# Fitting a nanobody around an aspartate on a helix

An aspartate sits partway along a helix of our target, an HTH hxlR-type domain-containing protein from Alphaproteobacteria. It is a charged residue among alanines and glycines, and the starting nanobody wraps its CDR2 loop around it.

Target sequence: MKDATPTTRPWADPVTGQCPVADTLRILGGKHGPKILHCLTAGERHFLELQREMEGVSRKVLRAQLKDFEESGMVARTPKGDARQRVGYSLTRKGAALGDILGQLYDWQQTFG

Starting nanobody: QVQLVETGGGLVQAGGSLRLSCAASGSNVEYLALGWFRQAPGKEREFVATISSVLGTTYYADSVKGRFTISRDNGKNMVYLQMHSLKPEDTAIYYCAALGAWILRRVEGVDYWGQGTQVTVSS

Numbering runs sequentially along each chain, without an antibody scheme. All structures and outcomes here come from computational prediction, and real binding may differ.

The aspartate is the target's Asp100. CDR1 lies near target Arg93 and Ala96, while CDR3 places a tryptophan between two helices. Each round makes substitutions in the nanobody and compares the result with the working design, the best so far.

## Round 1: Y31R+A101V

Binder Tyr31 rests against target Arg93 and Ala96, while Ala101 grazes His38 and Thr41. Relative to the starting design, Y31R+A101V is predicted to make a poorer binder.

The variant has no reliable placement on the target. An arginine near Arg93 could be repelled, though the bulkier valine may also contribute.

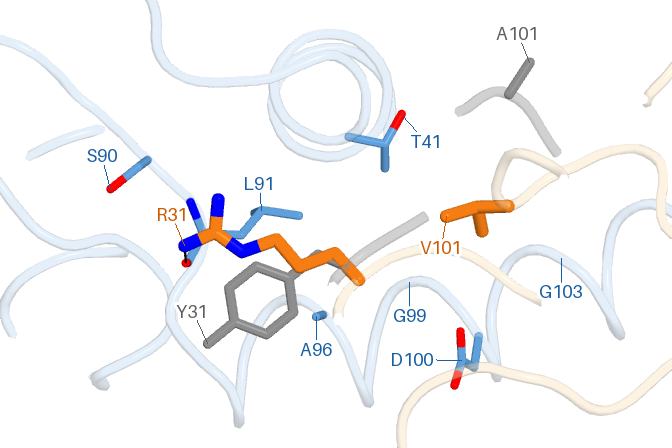
Y31R+A101V near target Thr41, Leu91 and Ala96, with old side chains gray, new ones orange and target residues blue. Only one of the repeated predictions is pictured each time, with dashes for its possible hydrogen bonds; the discussion ignores those that don't recur across predictions.

## Round 2: S52L+S53F+V54A

Both serines hydrogen-bond to target Asp100, as does the backbone of Val54, whose side chain meets Arg93, Ala96 and Ala97. For this variant, predicted binding deteriorates sharply.

Its position becomes uncertain. Leucine and phenylalanine have no hydroxyl to offer, so the carboxylate probably loses partners, while alanine covers less of the helix.

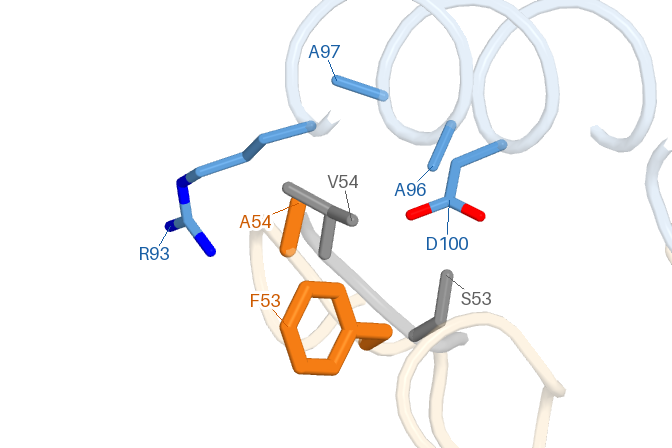
V54A and S53F beside target Arg93, Ala97 and Asp100, with the variant laid onto the earlier pose.

## Round 3: S53K+R105L

Binder Ser53 hydrogen-bonds to target Asp100, and Arg105 forms a salt bridge with target Asp107. With S53K+R105L, the complex is expected to be less stable.

No dependable arrangement emerges. Lysine complements aspartate in charge but may be too long for serine's place, and leucine cannot form the salt bridge.

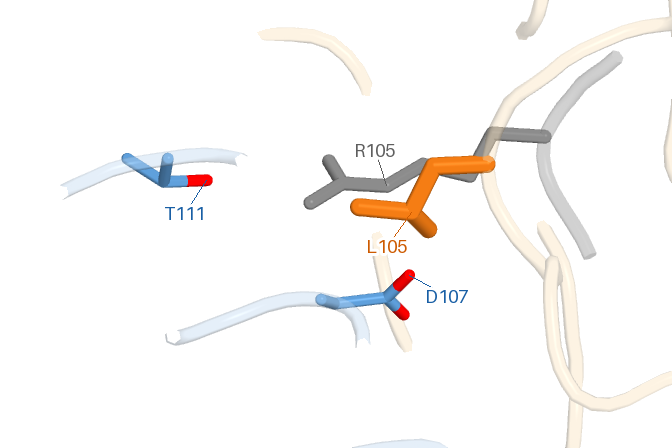
R105L near target Asp107 and Thr111.

## Round 4: Y31D+V54N

Binder Tyr31 and Val54 both lean on target Arg93 and Ala96. Compared with the working design, Y31D+V54N makes a much poorer binder in the prediction.

The docking is unresolved. Alanines and the stem of an arginine offer a nonpolar surface, which these polar replacements probably cover badly.

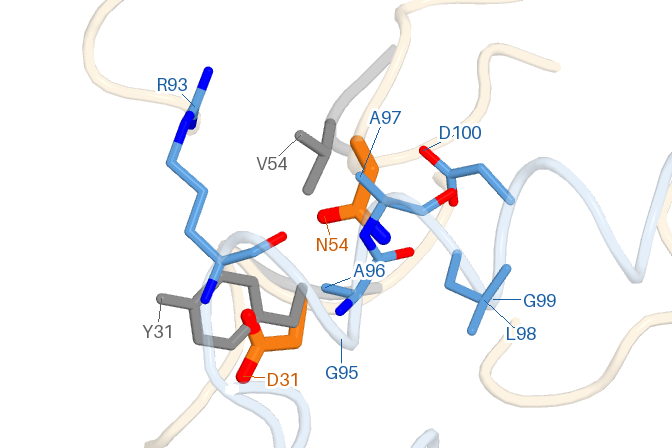
Y31D+V54N near target Arg93, Ala96 and Asp100, with the variant superposed on the earlier pose.

## Round 5: S52G+I103F

Binder Ser52 hydrogen-bonds to target Asp100, and Ile103 lies against Tyr106. Computed binding weakens for the S52G+I103F variant.

The model cannot place it with confidence. Glycine removes a hydroxyl from the aspartate's surroundings, a plausible cost, but the larger ring at 103 could matter too.

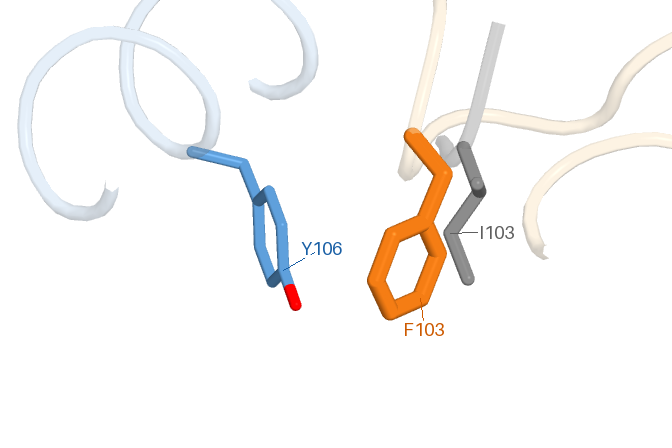
I103F beside target Tyr106.

## Round 6: A33P+G56L

Binder Ala33 has no consistent target contact, and Gly56 only brushes Asp100. Assuming the nanobody acquires both substitutions, the modelled complex is more stable, and this becomes the working design.

Pro33 stays off the target and Leu56 still only brushes Asp100, so contacts do not explain the gain. Both replacements restrict backbone motion, which might steady the loops.

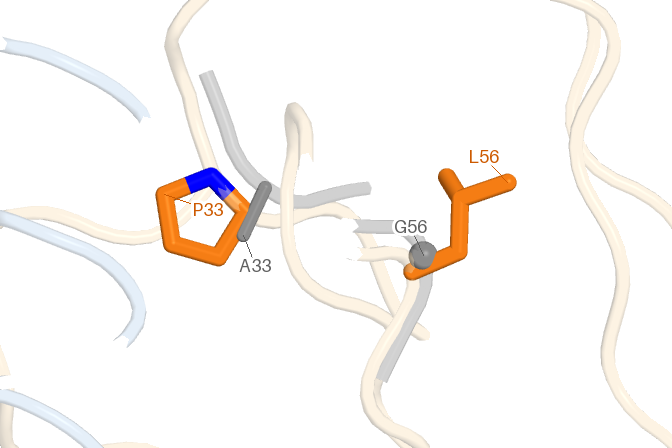
A33P+G56L, with no target residue close enough to draw.

## Round 7: N28H+S52A+I103R

Binder Asn28 now hydrogen-bonds to the backbone of target Thr41 and touches Gly43. Ser52 meets Asp100, and Ile103 meets Tyr106. Against the working design, this trio is predicted to give a far poorer binder.

No clear binding mode remains. The Ser52 hydroxyl is gone again, although changes in all three loops prevent assigning blame.

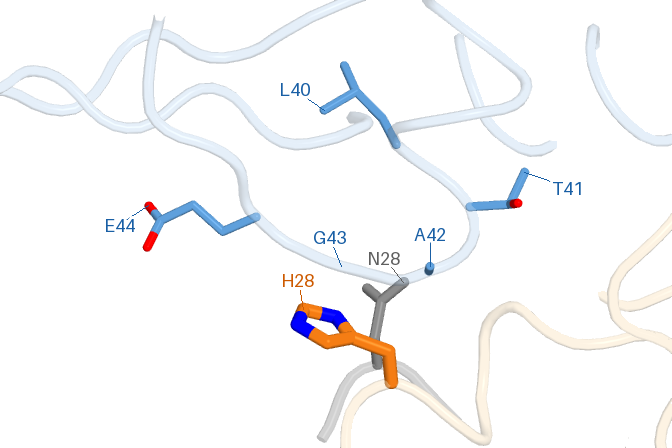
N28H near target Thr41, Ala42 and Gly43.

## Round 8: T57F+I103G

Binder Thr57 hydrogen-bonds to target Gln104, while Ile103 contacts Tyr106. For T57F+I103G, predicted binding improves, and both substitutions are carried forward.

Phe57 spreads across target Asp100, Ile101 and Gln104, and binder Tyr59 takes up a hydrogen bond to Gln104. Gly103 hardly reaches Tyr106. The ring's broader coverage may outweigh that loss, though neither substitution is tested alone.

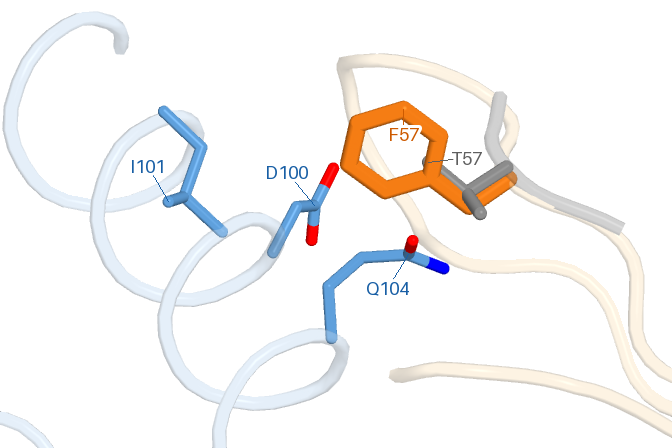
T57F against target Asp100, Ile101 and Gln104.

## Round 9: Y59D+V107A+D111A

Binder Tyr59 hydrogen-bonds to target Gln104 and rests against target Asp107. The binder's own Val107 and Asp111 make no lasting target contact. With all three replaced, the complex is computed to be less stable.

Asp59 sits near target Asp107, and the salt bridge from binder Arg105 disappears. Neither alanine engages the target. Repulsion between the aspartates is a likely contributor.

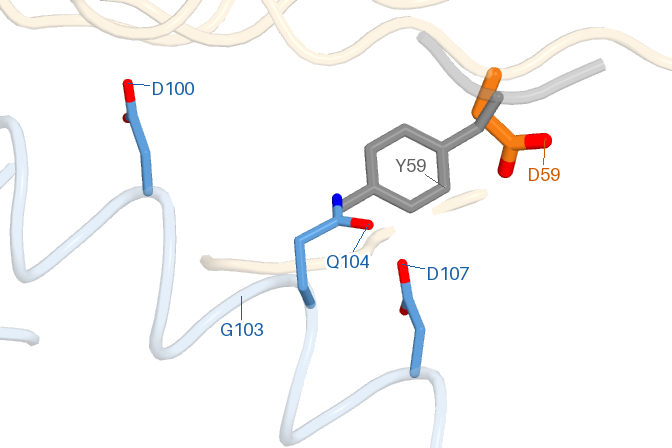
Y59D near target Gln104 and Asp107.

## Round 10: L34M+V107A

Neither binder Leu34 nor Val107 touches the target consistently. Relative to the working design, L34M+V107A yields a weaker predicted binder.

The replacements also stay off the target. Binder Tyr59 gains contact with Gln104, but Trp102 loses Tyr106, suggesting an indirect shift in how the loops sit.

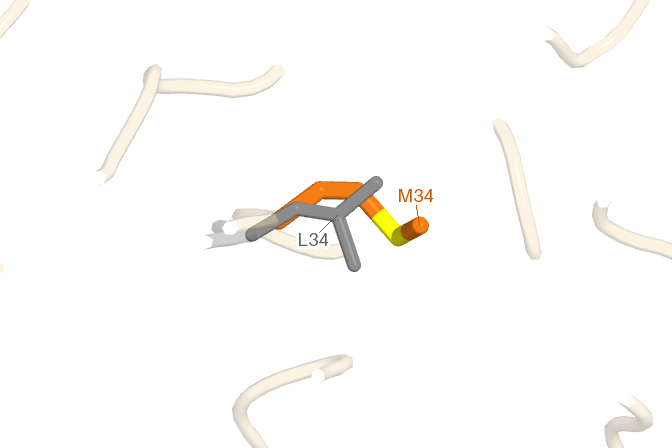
L34M, with no target residue within drawing range.

## Round 11: S52T+V54I+T58P

Binder Ser52 and Val54 both hydrogen-bond to target Asp100, the valine through its backbone, while Thr58 has no steady partner. For this variant, modelled binding falls steeply.

Its placement is unreliable. Threonine and isoleucine each add just one carbon, so the fit here may be very tight, or proline may distort CDR2.

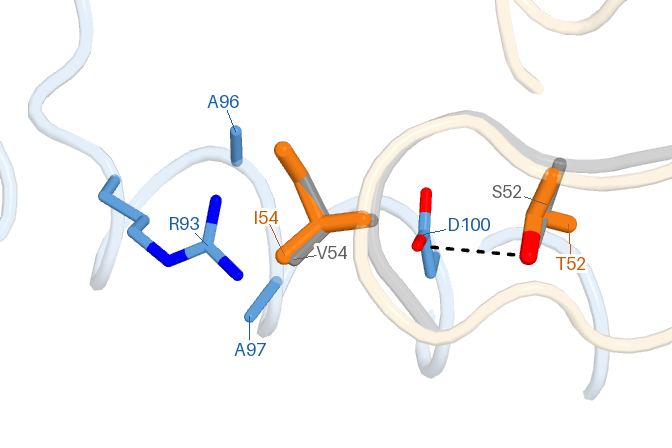
S52T and V54I beside target Arg93, Ala97 and Asp100.

## Round 12: L34M+Y59D

Binder Leu34 makes no regular target contact, while Tyr59 meets target Gln104 and Asp107. Given L34M+Y59D, the complex is expected to lose stability.

Met34 adds no contact, and Asp59 again lies near target Asp107, where like charges probably repel. Binder Arg105 loses its salt bridge, and Trp102 loses touch with Pro34.

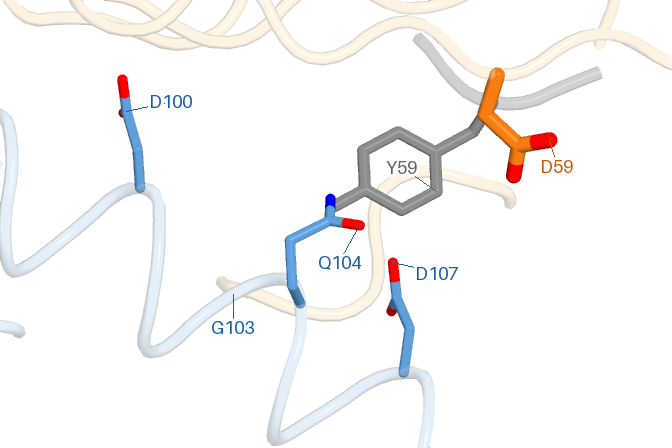
Y59D alongside target Gly103, Gln104 and Asp107.

## Round 13: Y59D+V107A

Binder Tyr59 spans target Gln104 and Asp107, whereas binder Val107 has no persistent contact. Compared with the working design, this pair is predicted to make a poorer binder.

Binder Ala101 settles against His38 and Thr41, but Trp102 loses Leu37 and the Arg105 salt bridge breaks. Asp59 is close to target Asp107 once more, again suggesting repulsion.

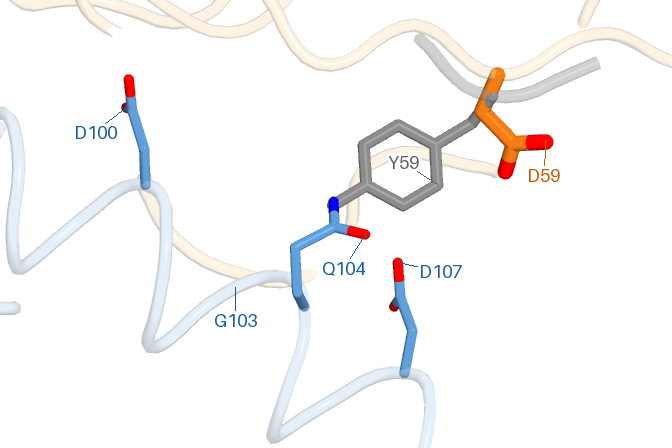
Y59D with target Asp100, Gln104 and Asp107.

## Round 14: N28L+V54F+W102F

Binder Asn28 bonds to the backbone of target Thr41, and Val54 covers Arg93, Ala96 and Ala97. Trp102 nestles among Pro34, Leu37, His38, Leu102, Gly103 and Tyr106, hydrogen-bonding to the Gly99 backbone. For this variant, computed binding deteriorates badly.

No trustworthy complex emerges. Two side-chain hydrogen bonds become impossible, the smaller ring may underfill the tryptophan's pocket, and Phe54 may crowd the helix.

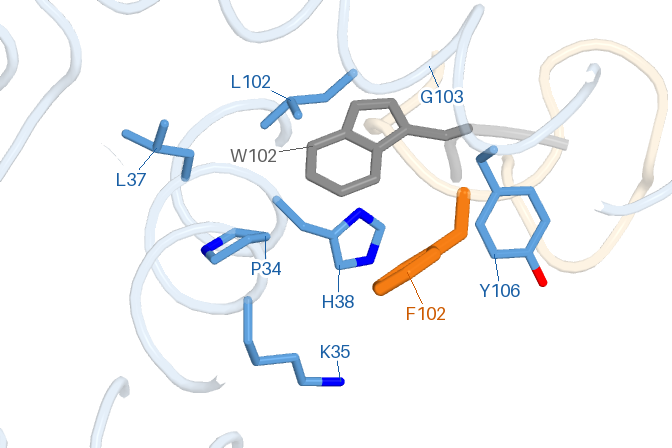
W102F among target Pro34, His38, Leu102 and Tyr106.

## Round 15: L34M+Y59D+L104S

Binder Leu34 and Leu104 lack steady target contacts, while Tyr59 meets target Gln104 and Asp107. With these three substitutions, the predicted complex is more stable, and it becomes the working design.

None of the new residues contacts the target consistently, and Asp59 no longer crowds Asp107. Binder Ala101 gains His38 and Thr41, although the Arg105 salt bridge goes and Trp102 loses Leu37 and its hydrogen bond.

Only L104S separates this variant from round 12, so it makes the difference in this background. Serine may let CDR3 settle differently, but the contacts leave the mechanism open.

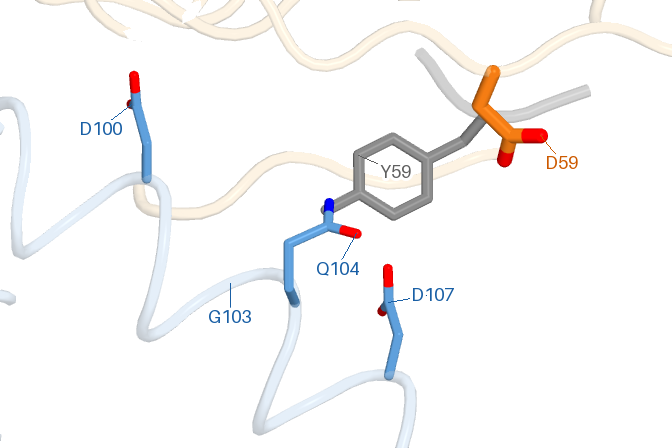
Y59D shown with target Gly103, Gln104 and Asp107.

## Round 16: Y31V+W102Y

Binder Tyr31 now covers target Leu91, Thr92, Arg93 and Ala96 and hydrogen-bonds to the Arg93 backbone. Trp102 fills the pocket bounded by Pro34, His38 and Tyr106. Relative to the working design, Y31V+W102Y is predicted to make a much poorer binder.

Val31 reaches only Ala96. Tyr102 gains a hydrogen bond to the Pro34 backbone but loses Tyr106. Shrinking both aromatic residues probably sacrifices too much contact.

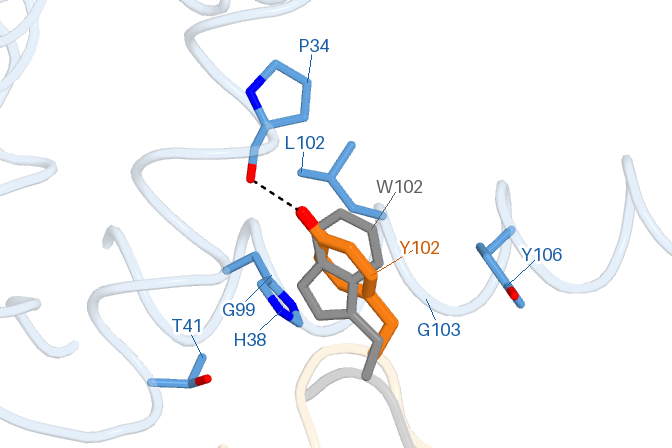
W102Y among target Pro34, His38, Gly99 and Tyr106.

## What this target wants

The best design comes from round 15 and carries A33P+L34M+G56L+T57F+Y59D+I103G+L104S. It is predicted to bind far better than the starting nanobody, with moderate confidence in the modelled interface.

Final nanobody: QVQLVETGGGLVQAGGSLRLSCAASGSNVEYLPMGWFRQAPGKEREFVATISSVLLFTDYADSVKGRFTISRDNGKNMVYLQMHSLKPEDTAIYYCAALGAWGSRRVEGVDYWGQGTQVTVSS

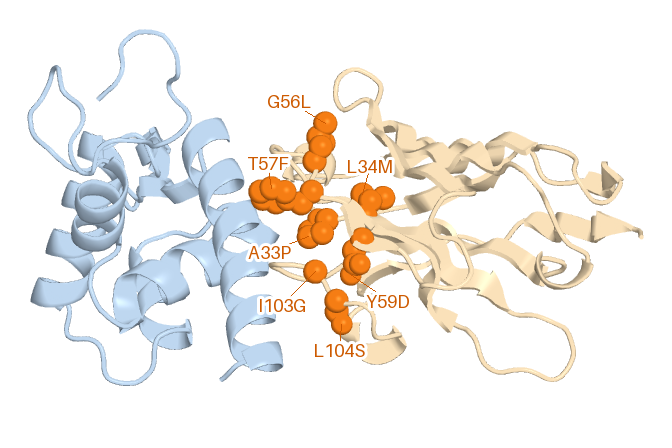
The final complex, with the target pale blue, the nanobody pale orange and side chains that differ from the start as orange spheres.

The predictions favor a compact cluster of hydrogen-bond donors around target Asp100: the hydroxyls of binder Ser52 and Ser53, plus the backbone of residues 53 to 55. Beside them, nonpolar Val54 and Leu55 cover the helix, and Phe57 extends that coverage to Gln104.

They also favor large aromatics at two anchors, binder Tyr31 along target Leu91 to Ala96 and Trp102 between His38 and Tyr106. Binder Asn28 supplies a hydrogen bond to the Thr41 backbone, and little Ala101 fits against His38 and Thr41. CDR3 accommodates glycine at 103 and benefits from serine at 104 in the background tested, while the Arg105 salt bridge appears dispensable.

Since substitutions always come in groups, the cautions are inferences. The predictions argue against disturbing binder positions 52 to 54, shrinking the aromatic anchors, or leaving a negative charge close to target Asp107.